# Mutating a minibinder against a YceI-like protein

The target, a lipid/polyisoprenoid-binding YceI-like domain-containing protein from leotiomyceta: MSGFPTLEPALTAQITFDPPVIIGNVNSGSQLSIALINSGTLKSEPDFSPAVDAKVEFGTDHFNLTQDLKYCTIDVKAALKNVDGATISYAYKGHIEVTPELGLILGESPSAKTTDFGHVFTHVTFETGAHHLKSLETGRFVGASRFVIEGGNGPVIEMKISKIVKG

The starting design, a 75-residue minibinder: NELAELLLRYFELRQRLRALEAKFKNGKANGKDIEEFPEVLRELEEIWEEFEELAEEEEEEEEGDDEEEKRKRKR

Folding the sequences together gives this model.
């Protein structure tokens, strides 16, 4: 009755990136870098429709430290292929709080550790030509991410994606 | 803010490091490049130490509300 929406768990993404290309100081930010997606998966939560089990074909992140040095922005676009051959455009934008833990991760420090949720939030959009997946286009989605560090491997970005629904 | 300035400095050093690595790979490194390489690595390590110190300070300030966490934290 309040008019505030609620969130329904929808999908989980797991993404890795290649080392970035450094662009440097640009009009939009004090340090822009661009990375290719190395690997990624997008899977619907068990109770969410439509069902999705997709892998990244290719994509990029435009990562930028803002000019005022308060936040990093992310801008990801990817093409995905579902297990049934359908294709999905998966895109998200967001802001990352600059934390010491983020610094260790981006710095490739051996001391980097898995982060908690609560520091990375995104607006997520999907597009697709597949009729059985079309409700992804009309839904409104937000994500929360963390960096997962396992052994000697590089970080995996894990995003929990929720659909905005009536309260 | 201190964290964002450290991160900016880190990106600058990483770009310099990649340039030095390219010079060594291509056989174009000179004596100044050879002297600079370990200095860049040392500064990167100092930045890592700064991030670690700040992370430990944040964890100490937040310590009182986390009952699920049983592991000891590094300093």
């Amino acid at each position: 009755m309040s008019g505030f929406p609620t969130l329904e768990p929808a999908l989980t993404a797991q993404i890795t990136f290649d080392p970035p290309v450094i662009i440097g100081n640009v009009n939009s930010g004090s340090q822009l870098s661009i990375a290719l997606i190395n690997s990624g998966t997008l899977k619907s939560e068990p109770d969410f429709s439509p069902a999705v089990d997709a892998k990244v074909e290719f994509g990029t992140d435009h990562f930028n430290l803002t000019q005022d040095l308060k936040y990093c922005t992310i801008d990801v676009k990817a093409a995905l292929k579902n297990v049934d051959g359908a294709t999905i455009s998966y895109a998200y934008k967001g802001h990352i709080e600059v934390t010491p833990e983020l610094g260790l991760i981006l710095g490739e420090s051996p001391s980097a550790k898995t982060t908690d949720f609560g520091h990375v939030f995104t607006h997520v959009t999907f597009e697709t030509g597949a009729h059985h997946l079309k409700s992804l286009e009309t839904g409104r989605f937000v994500g929360a991410s963390r960096f997962v560090i396992e052994g000697g491997n590089g970080p995996v970005i894990e995003m929990k994606i929720s659909k905005i629904v009536k309260g | 803010n201190e964290l964002a300035e450290l991160l900016l400095r880190y990106f600058e050093l990483r770009q310099r490091l990649r340039a030095l690595e390219a010079k060594f790979k291509n056989g174009k490194a000179n004596g100044k490049d050879i002297e600079e390489f370990p200095e860049v690595l040392r500064e990167l390590e100092e930045i890592w130490e700064e991030f670690e110190e700040l992370a430990e300070e944040e964890e100490e300030e937040e310590e009182g509300d986390d009952e699920e966490e049983k592991r000891k934290r590094k300093r």

One side of the target site is a helix carrying P100, E101, G103, L104, L106 and G107, flanked by loop residues V98, T99 and S109. The other includes strand residues I22, S30, Q31, F63 and L65, with L69 in a loop.

All structures and binding effects described here are computed, and none comes from an experiment. Each step mutates the best binder so far, called the incumbent, and is compared with it.

## Step 1: L7->W/E52->R

With L7->W/E52->R, predicted affinity falls, and the starting design remains the incumbent. The binder gains a large ring on helix 1 and reverses a charge on helix 2. Neither version can be placed reliably on the target, so contacts offer no explanation.

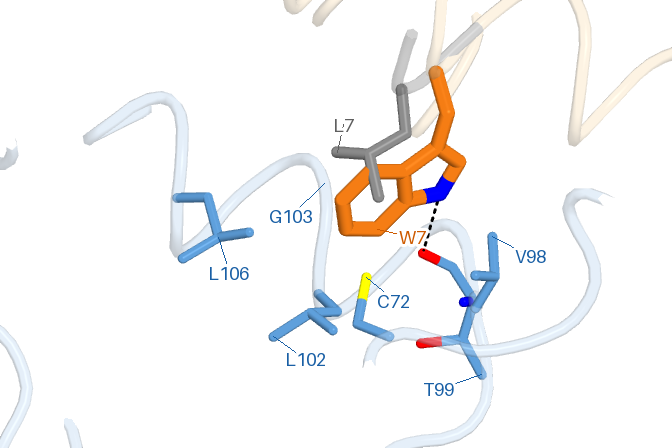
L7->W near target V98, L102 and L106, with the old side chain gray, the new one orange and target residues blue. Only one of the repeated predictions is pictured each time, with dashes for its possible hydrogen bonds; some don't hold up in repeat predictions, and the text doesn't count them.

## Step 2: R18->S/W48->T

Predicted affinity rises with R18->S/W48->T, and both mutations are kept. The binder now takes up a defined position, with its T48 against target S109, while its S18 makes no lasting contact. Removing the bulky tryptophan may let helix 2 approach the target, although the two mutations are not tested apart.

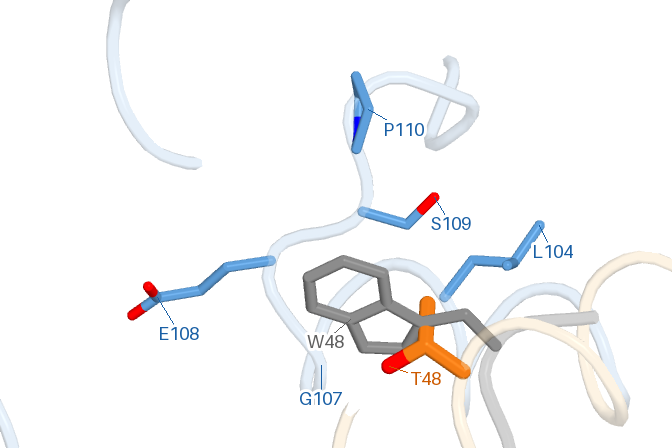
W48->T beside target L104, G107 and S109.

## Step 3: L3->S/F51->L/E59->W/G64->A

L3->S/F51->L/E59->W/G64->A raises predicted affinity and gives a new incumbent. Where binder E59 only grazes target K113, W59 lies against E101, L104 and K113 and hydrogen-bonds to E101. Replacing an acid near E101 with a broad ring plausibly helps.

The binder's smaller S3 loosens its hold on target V98, T99 and P100, its L51 keeps G103 but loses L104, and its A64 stays off the interface. The set may therefore mix gains with costs.

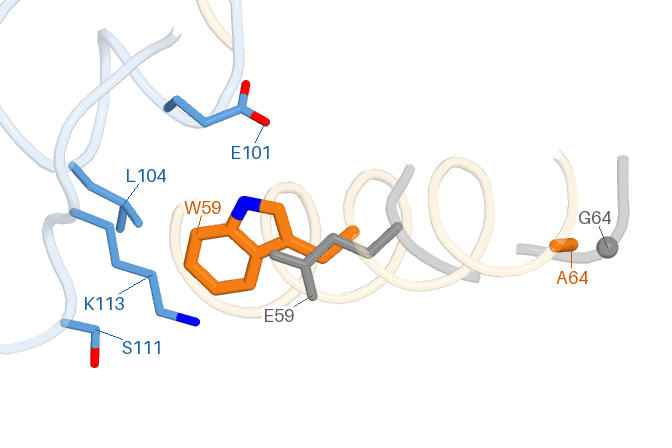
E59->W/G64->A with target E101, L104 and K113.

## Step 4: L7->F/L8->K/Y10->H/R14->L

After L7->F/L8->K/Y10->H/R14->L, predicted affinity falls, so the incumbent stands. Binder F7 reaches further than leucine, adding target L65, C72, V98 and L102. However, binder K8 loses contact with target S30 and Q31, and H10 lacks tyrosine's hydrogen bond to the target's G107 backbone. These losses may outweigh the added packing, or the ring may itself crowd the site.

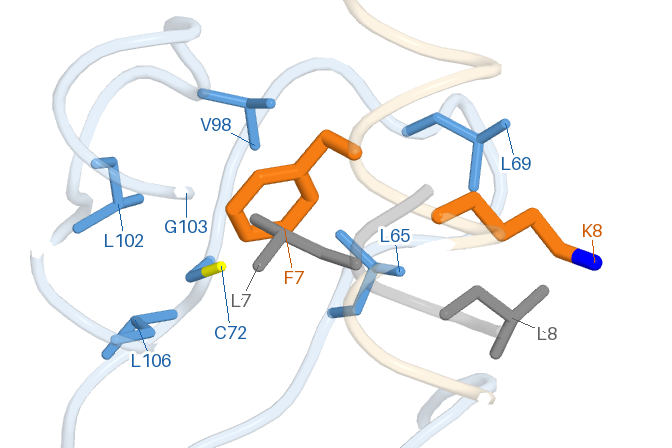
L7->F/L8->K among target L65, L69, C72, V98 and L106.

## Step 5: E5->A/L51->P

Predicted affinity falls sharply with E5->A/L51->P, and the pair is discarded. In the incumbent, E5 brushes target L69 and L51 rests on target G103; the variant has no dependable placement at all. Proline is the likelier cause, since it lacks the backbone amide hydrogen needed within helix 2.

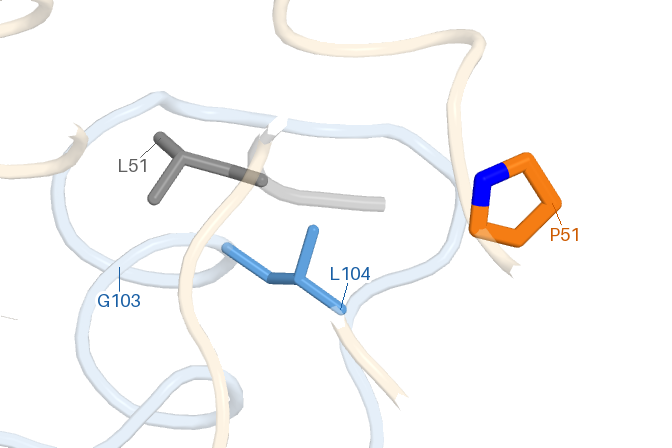
L51->P near target G103 and L104, with the variant laid onto the earlier design's pose.

## Step 6: L8->N/L51->F

L8->N/L51->F lifts predicted affinity and is carried forward. Binder L8 simply leans on target S30, Q31 and L65, whereas N8 hydrogen-bonds to S30 and Q31 while touching L65 and L69. An amide appears to suit this partly polar patch.

The restored binder F51 extends beyond target G103 to P100 and L104. Glycine has no side chain, so it leaves room for a ring to lie against the helix. Either mutation, or both, could supply the gain.

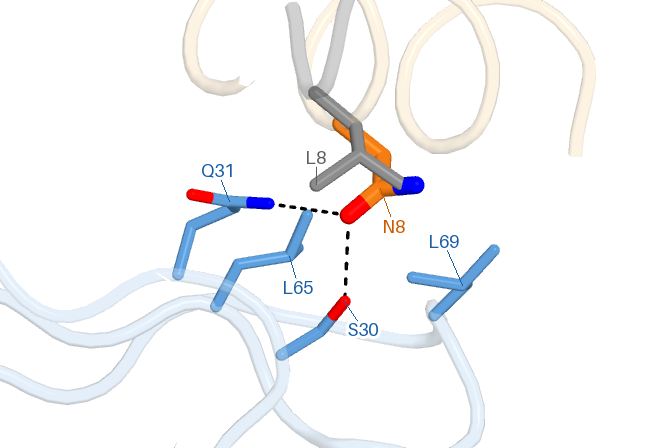
L8->N with target S30, Q31, L65 and L69.

## Step 7: S3->A/F11->W/L54->A

Under S3->A/F11->W/L54->A, predicted affinity falls, and nothing is kept. Binder W11 retains target Q31 and F63 but trades I22 for L106, and binder R14 also leaves I22. The new alanines preserve their positions' contacts along target V98 to P100, which points tentatively to the larger ring as the problem.

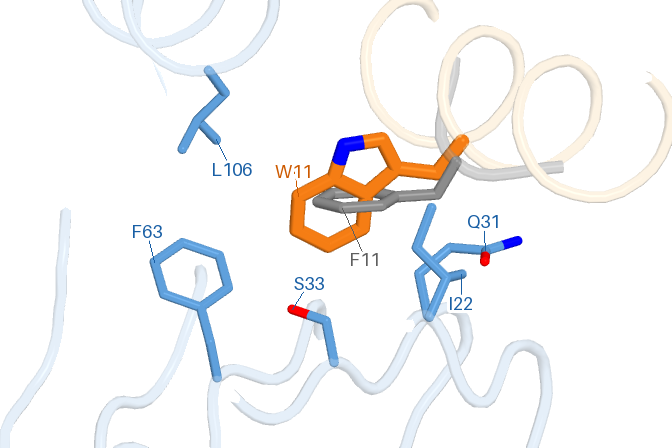
F11->W among target I22, Q31, F63 and L106.

## Step 8: Q15->V/T48->L/K74->R

With Q15->V/T48->L/K74->R, predicted affinity rises, and this variant becomes the incumbent. Binder V15 gives up glutamine's hydrogen bond to the target's I23 backbone but stays against I22. Binder L48 settles on target G107, where threonine only skims L104 and S109, and R74 has no stable partner. Matching nonpolar side chains to nonpolar surface seems to be worth more here than the lost bond.

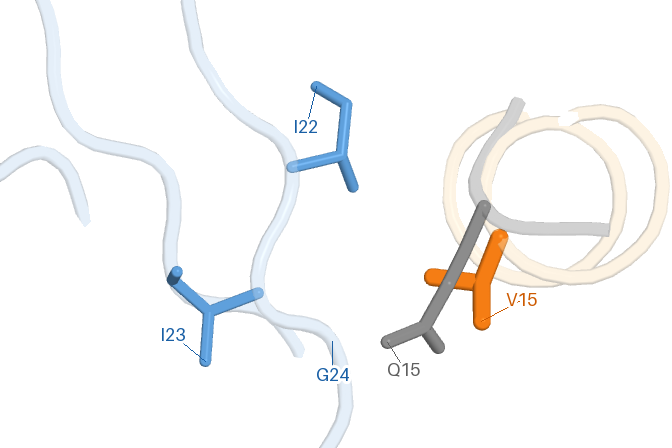
Q15->V beside target I22, I23 and G24.

## Step 9: L7->F/Y10->L/E12->L

L7->F/Y10->L/E12->L brings a steep fall in predicted affinity and is rejected. Binder position 7 moves from target L106 to V98, T99, L102 and G103. Meanwhile binder S3 and A4 lose V98, and N8 loses its hydrogen bond to target S30, as though the ring displaces its neighbours. Binder L10 still covers target G107, and position 12 remains at the fringe of Q31.

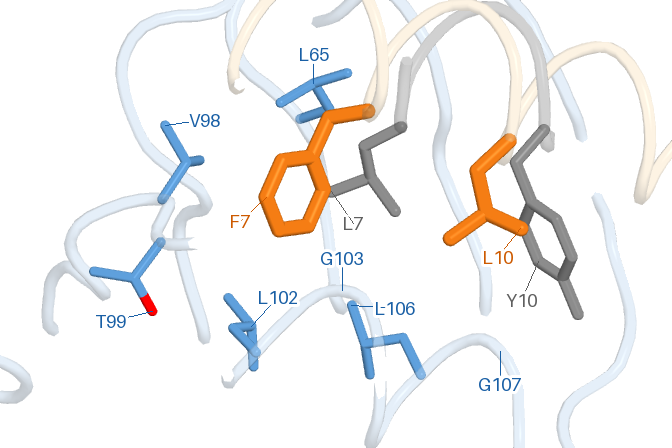
L7->F/Y10->L with target V98, L102, G103, L106 and G107.

## Step 10: S3->F/A19->H

Predicted affinity falls with S3->F/A19->H, leaving the incumbent in place. Binder F3 meets the same target residues as serine, V98, T99 and P100, and position 19 has no consistent contact in either form. The added bulk finds no new partner, but the contacts do not explain the decline.

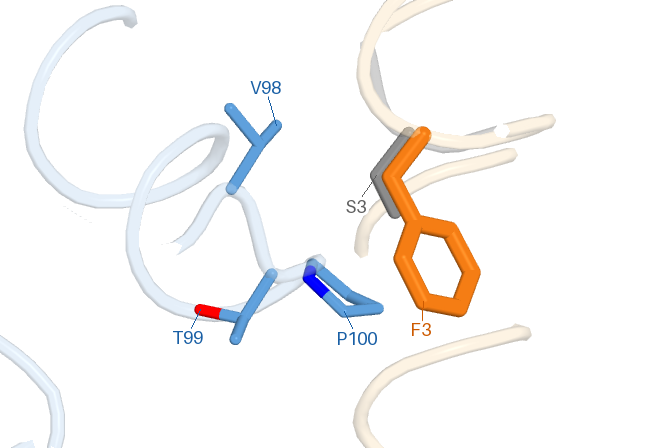
S3->F against target V98, T99 and P100.

## Step 11: A4->H/E12->L/L54->I

For A4->H/E12->L/L54->I, predicted affinity falls a long way, and the set is dropped. Binder A4 sits against target L69 and V98, but H4 turns up by P20, I22 and E108. Binder position 12 moves from target Q31 to L104 and G107, and position 54 leaves P100. The whole binder has evidently shifted, perhaps because histidine cannot fit where alanine does.

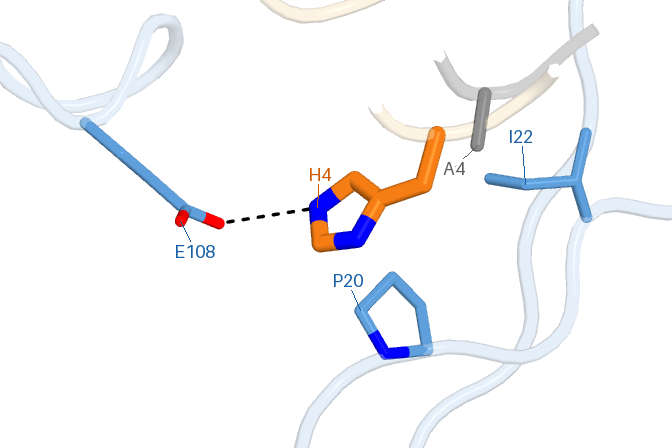
A4->H near target P20, I22 and E108, with the old binder laid onto the new pose.

## Step 12: Y10->L/E12->L/K70->Y

Y10->L/E12->L/K70->Y lowers predicted affinity, so the incumbent holds. The contacts give no clear reason: binder position 10 stays on target G107, 12 still grazes Q31, and 70 remains unengaged. The same two leucines accompany the larger fall in step 9, suggesting that F7 adds harm there.

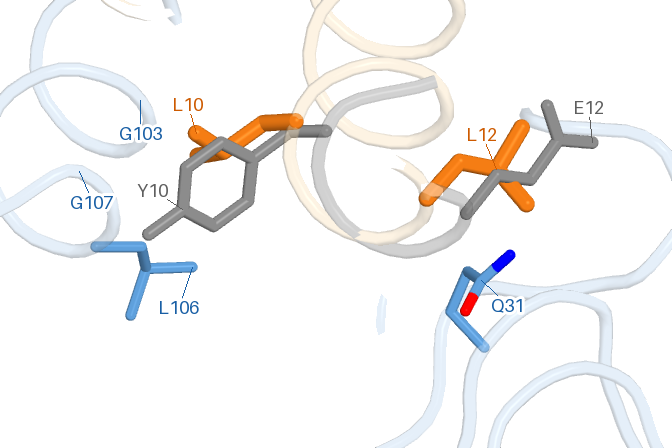
Y10->L/E12->L with target Q31, L106 and G107.

## Step 13: A4->F/E5->M/E12->S/F51->Y

Predicted affinity falls heavily with A4->F/E5->M/E12->S/F51->Y, and none is retained. Binder F4 adds target L65, K70 and Y71, S12 hydrogen-bonds to Q31, and Y51 keeps phenylalanine's partners, while M5 loses a marginal touch on L69. The contacts alone do not account for the result. Crowding at position 4 or burial of the tyrosine hydroxyl might.

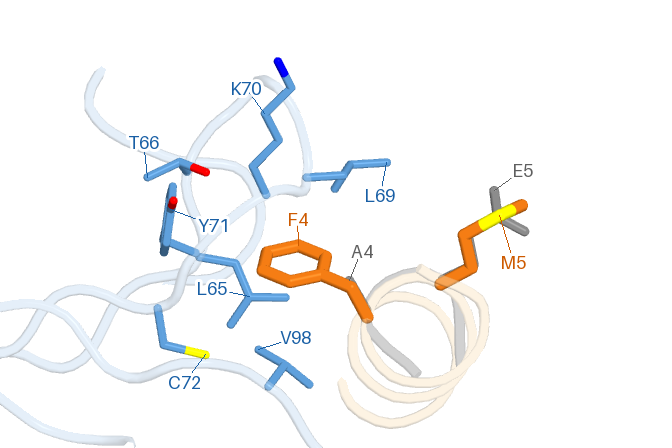
A4->F/E5->M among target L65, L69, K70, Y71 and V98.

## Step 14: N1->M/E12->Q/L54->W

N1->M/E12->Q/L54->W causes a large fall in predicted affinity and is set aside. Binder M1 loses asparagine's faint contacts with target L69, K70 and V98, and Q12 stays marginal beside Q31. Binder W54, like leucine, reaches only target P100. Such modest changes leave the size of the loss unexplained.

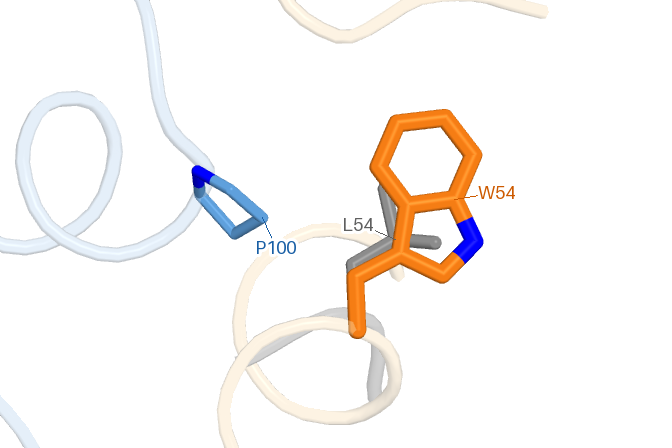
L54->W beside target P100.

## Step 15: N8->T/F11->Y/A55->M

With N8->T/F11->Y/A55->M, predicted affinity falls steeply, and the incumbent is unchanged. The variant has no reliable pose, so only the old contacts offer clues. Threonine may not reproduce binder N8's hydrogen bonds to target S30 and Q31. Binder Y11 would bring a hydroxyl near the target's nonpolar I22 and F63, and M55 would need more room by P100 and L104.

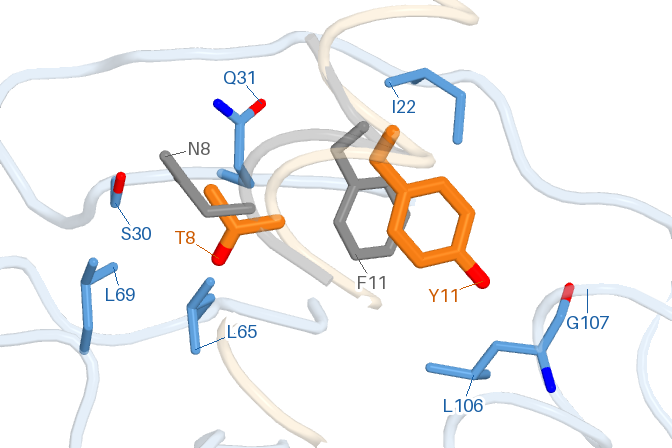
N8->T/F11->Y near target I22, S30 and Q31, with the variant laid onto the earlier design's pose.

## Step 16: S3->L/A55->I

Predicted affinity falls sharply after S3->L/A55->I, and the pair is not adopted. Binder L3 keeps serine's partners, while I55 presses on target P100, E101 and L104, a surface alanine hardly reaches. Along helix 2, binder L48 loses target G107, E52 its hydrogen bond to S109, and E58 its contact with P100. The branched isoleucine may be wedging that helix away.

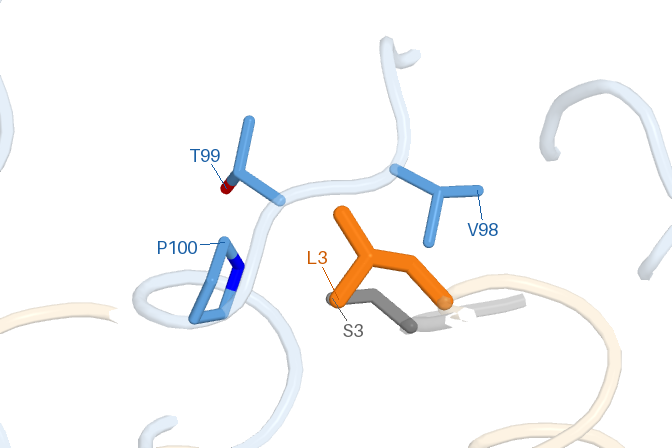
S3->L against target V98, T99 and P100.

## The resulting design

The best design is the incumbent from step 8: NESAELLNRYFELRVRLSALEAKFKNGKANGKDIEEFPEVLRELEEILEEFEELAEEEWEEEEADDEEEKRKRRR

It carries L3->S/L8->N/Q15->V/R18->S/W48->L/E59->W/G64->A/K74->R. Its predicted affinity is far above that of the start, and its interface is modelled with confidence.

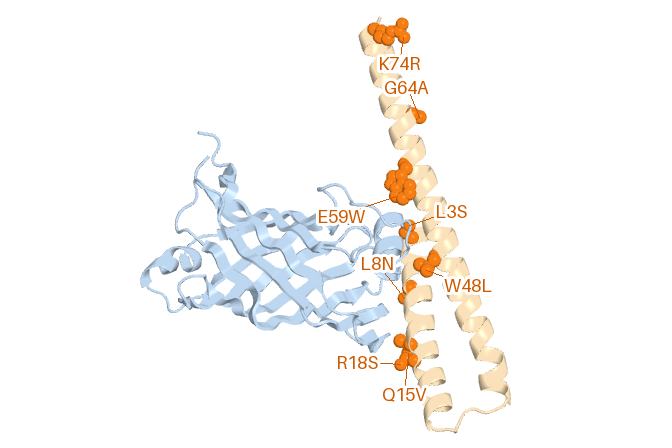
The final complex, with the target pale blue, the binder pale orange and side chains that differ from the start as orange spheres.

## What this target wants from a binder

On binder helix 1, the predictions favor small residues at 3 and 4 beside target V98, leucine at 7 against L106, and asparagine at 8 to hydrogen-bond with S30 and Q31. Binder Y10 covers target G107, F11 meets I22, Q31 and F63, and R14 and V15 add packing on I22.

On helix 2, they favor nonpolar cover for the target helix: L48 on G107, F51 across P100, G103 and L104, L54 on P100, and W59 over E101 and L104. Binder E52 supplies a hydrogen bond to target S109.

They disfavor proline within helix 2, extra bulk at binder positions 3, 4, 7, 54 and 55, and larger or more polar rings at 11 and 51. Because every step combines mutations, each of these preferences is an inference from the sets tried.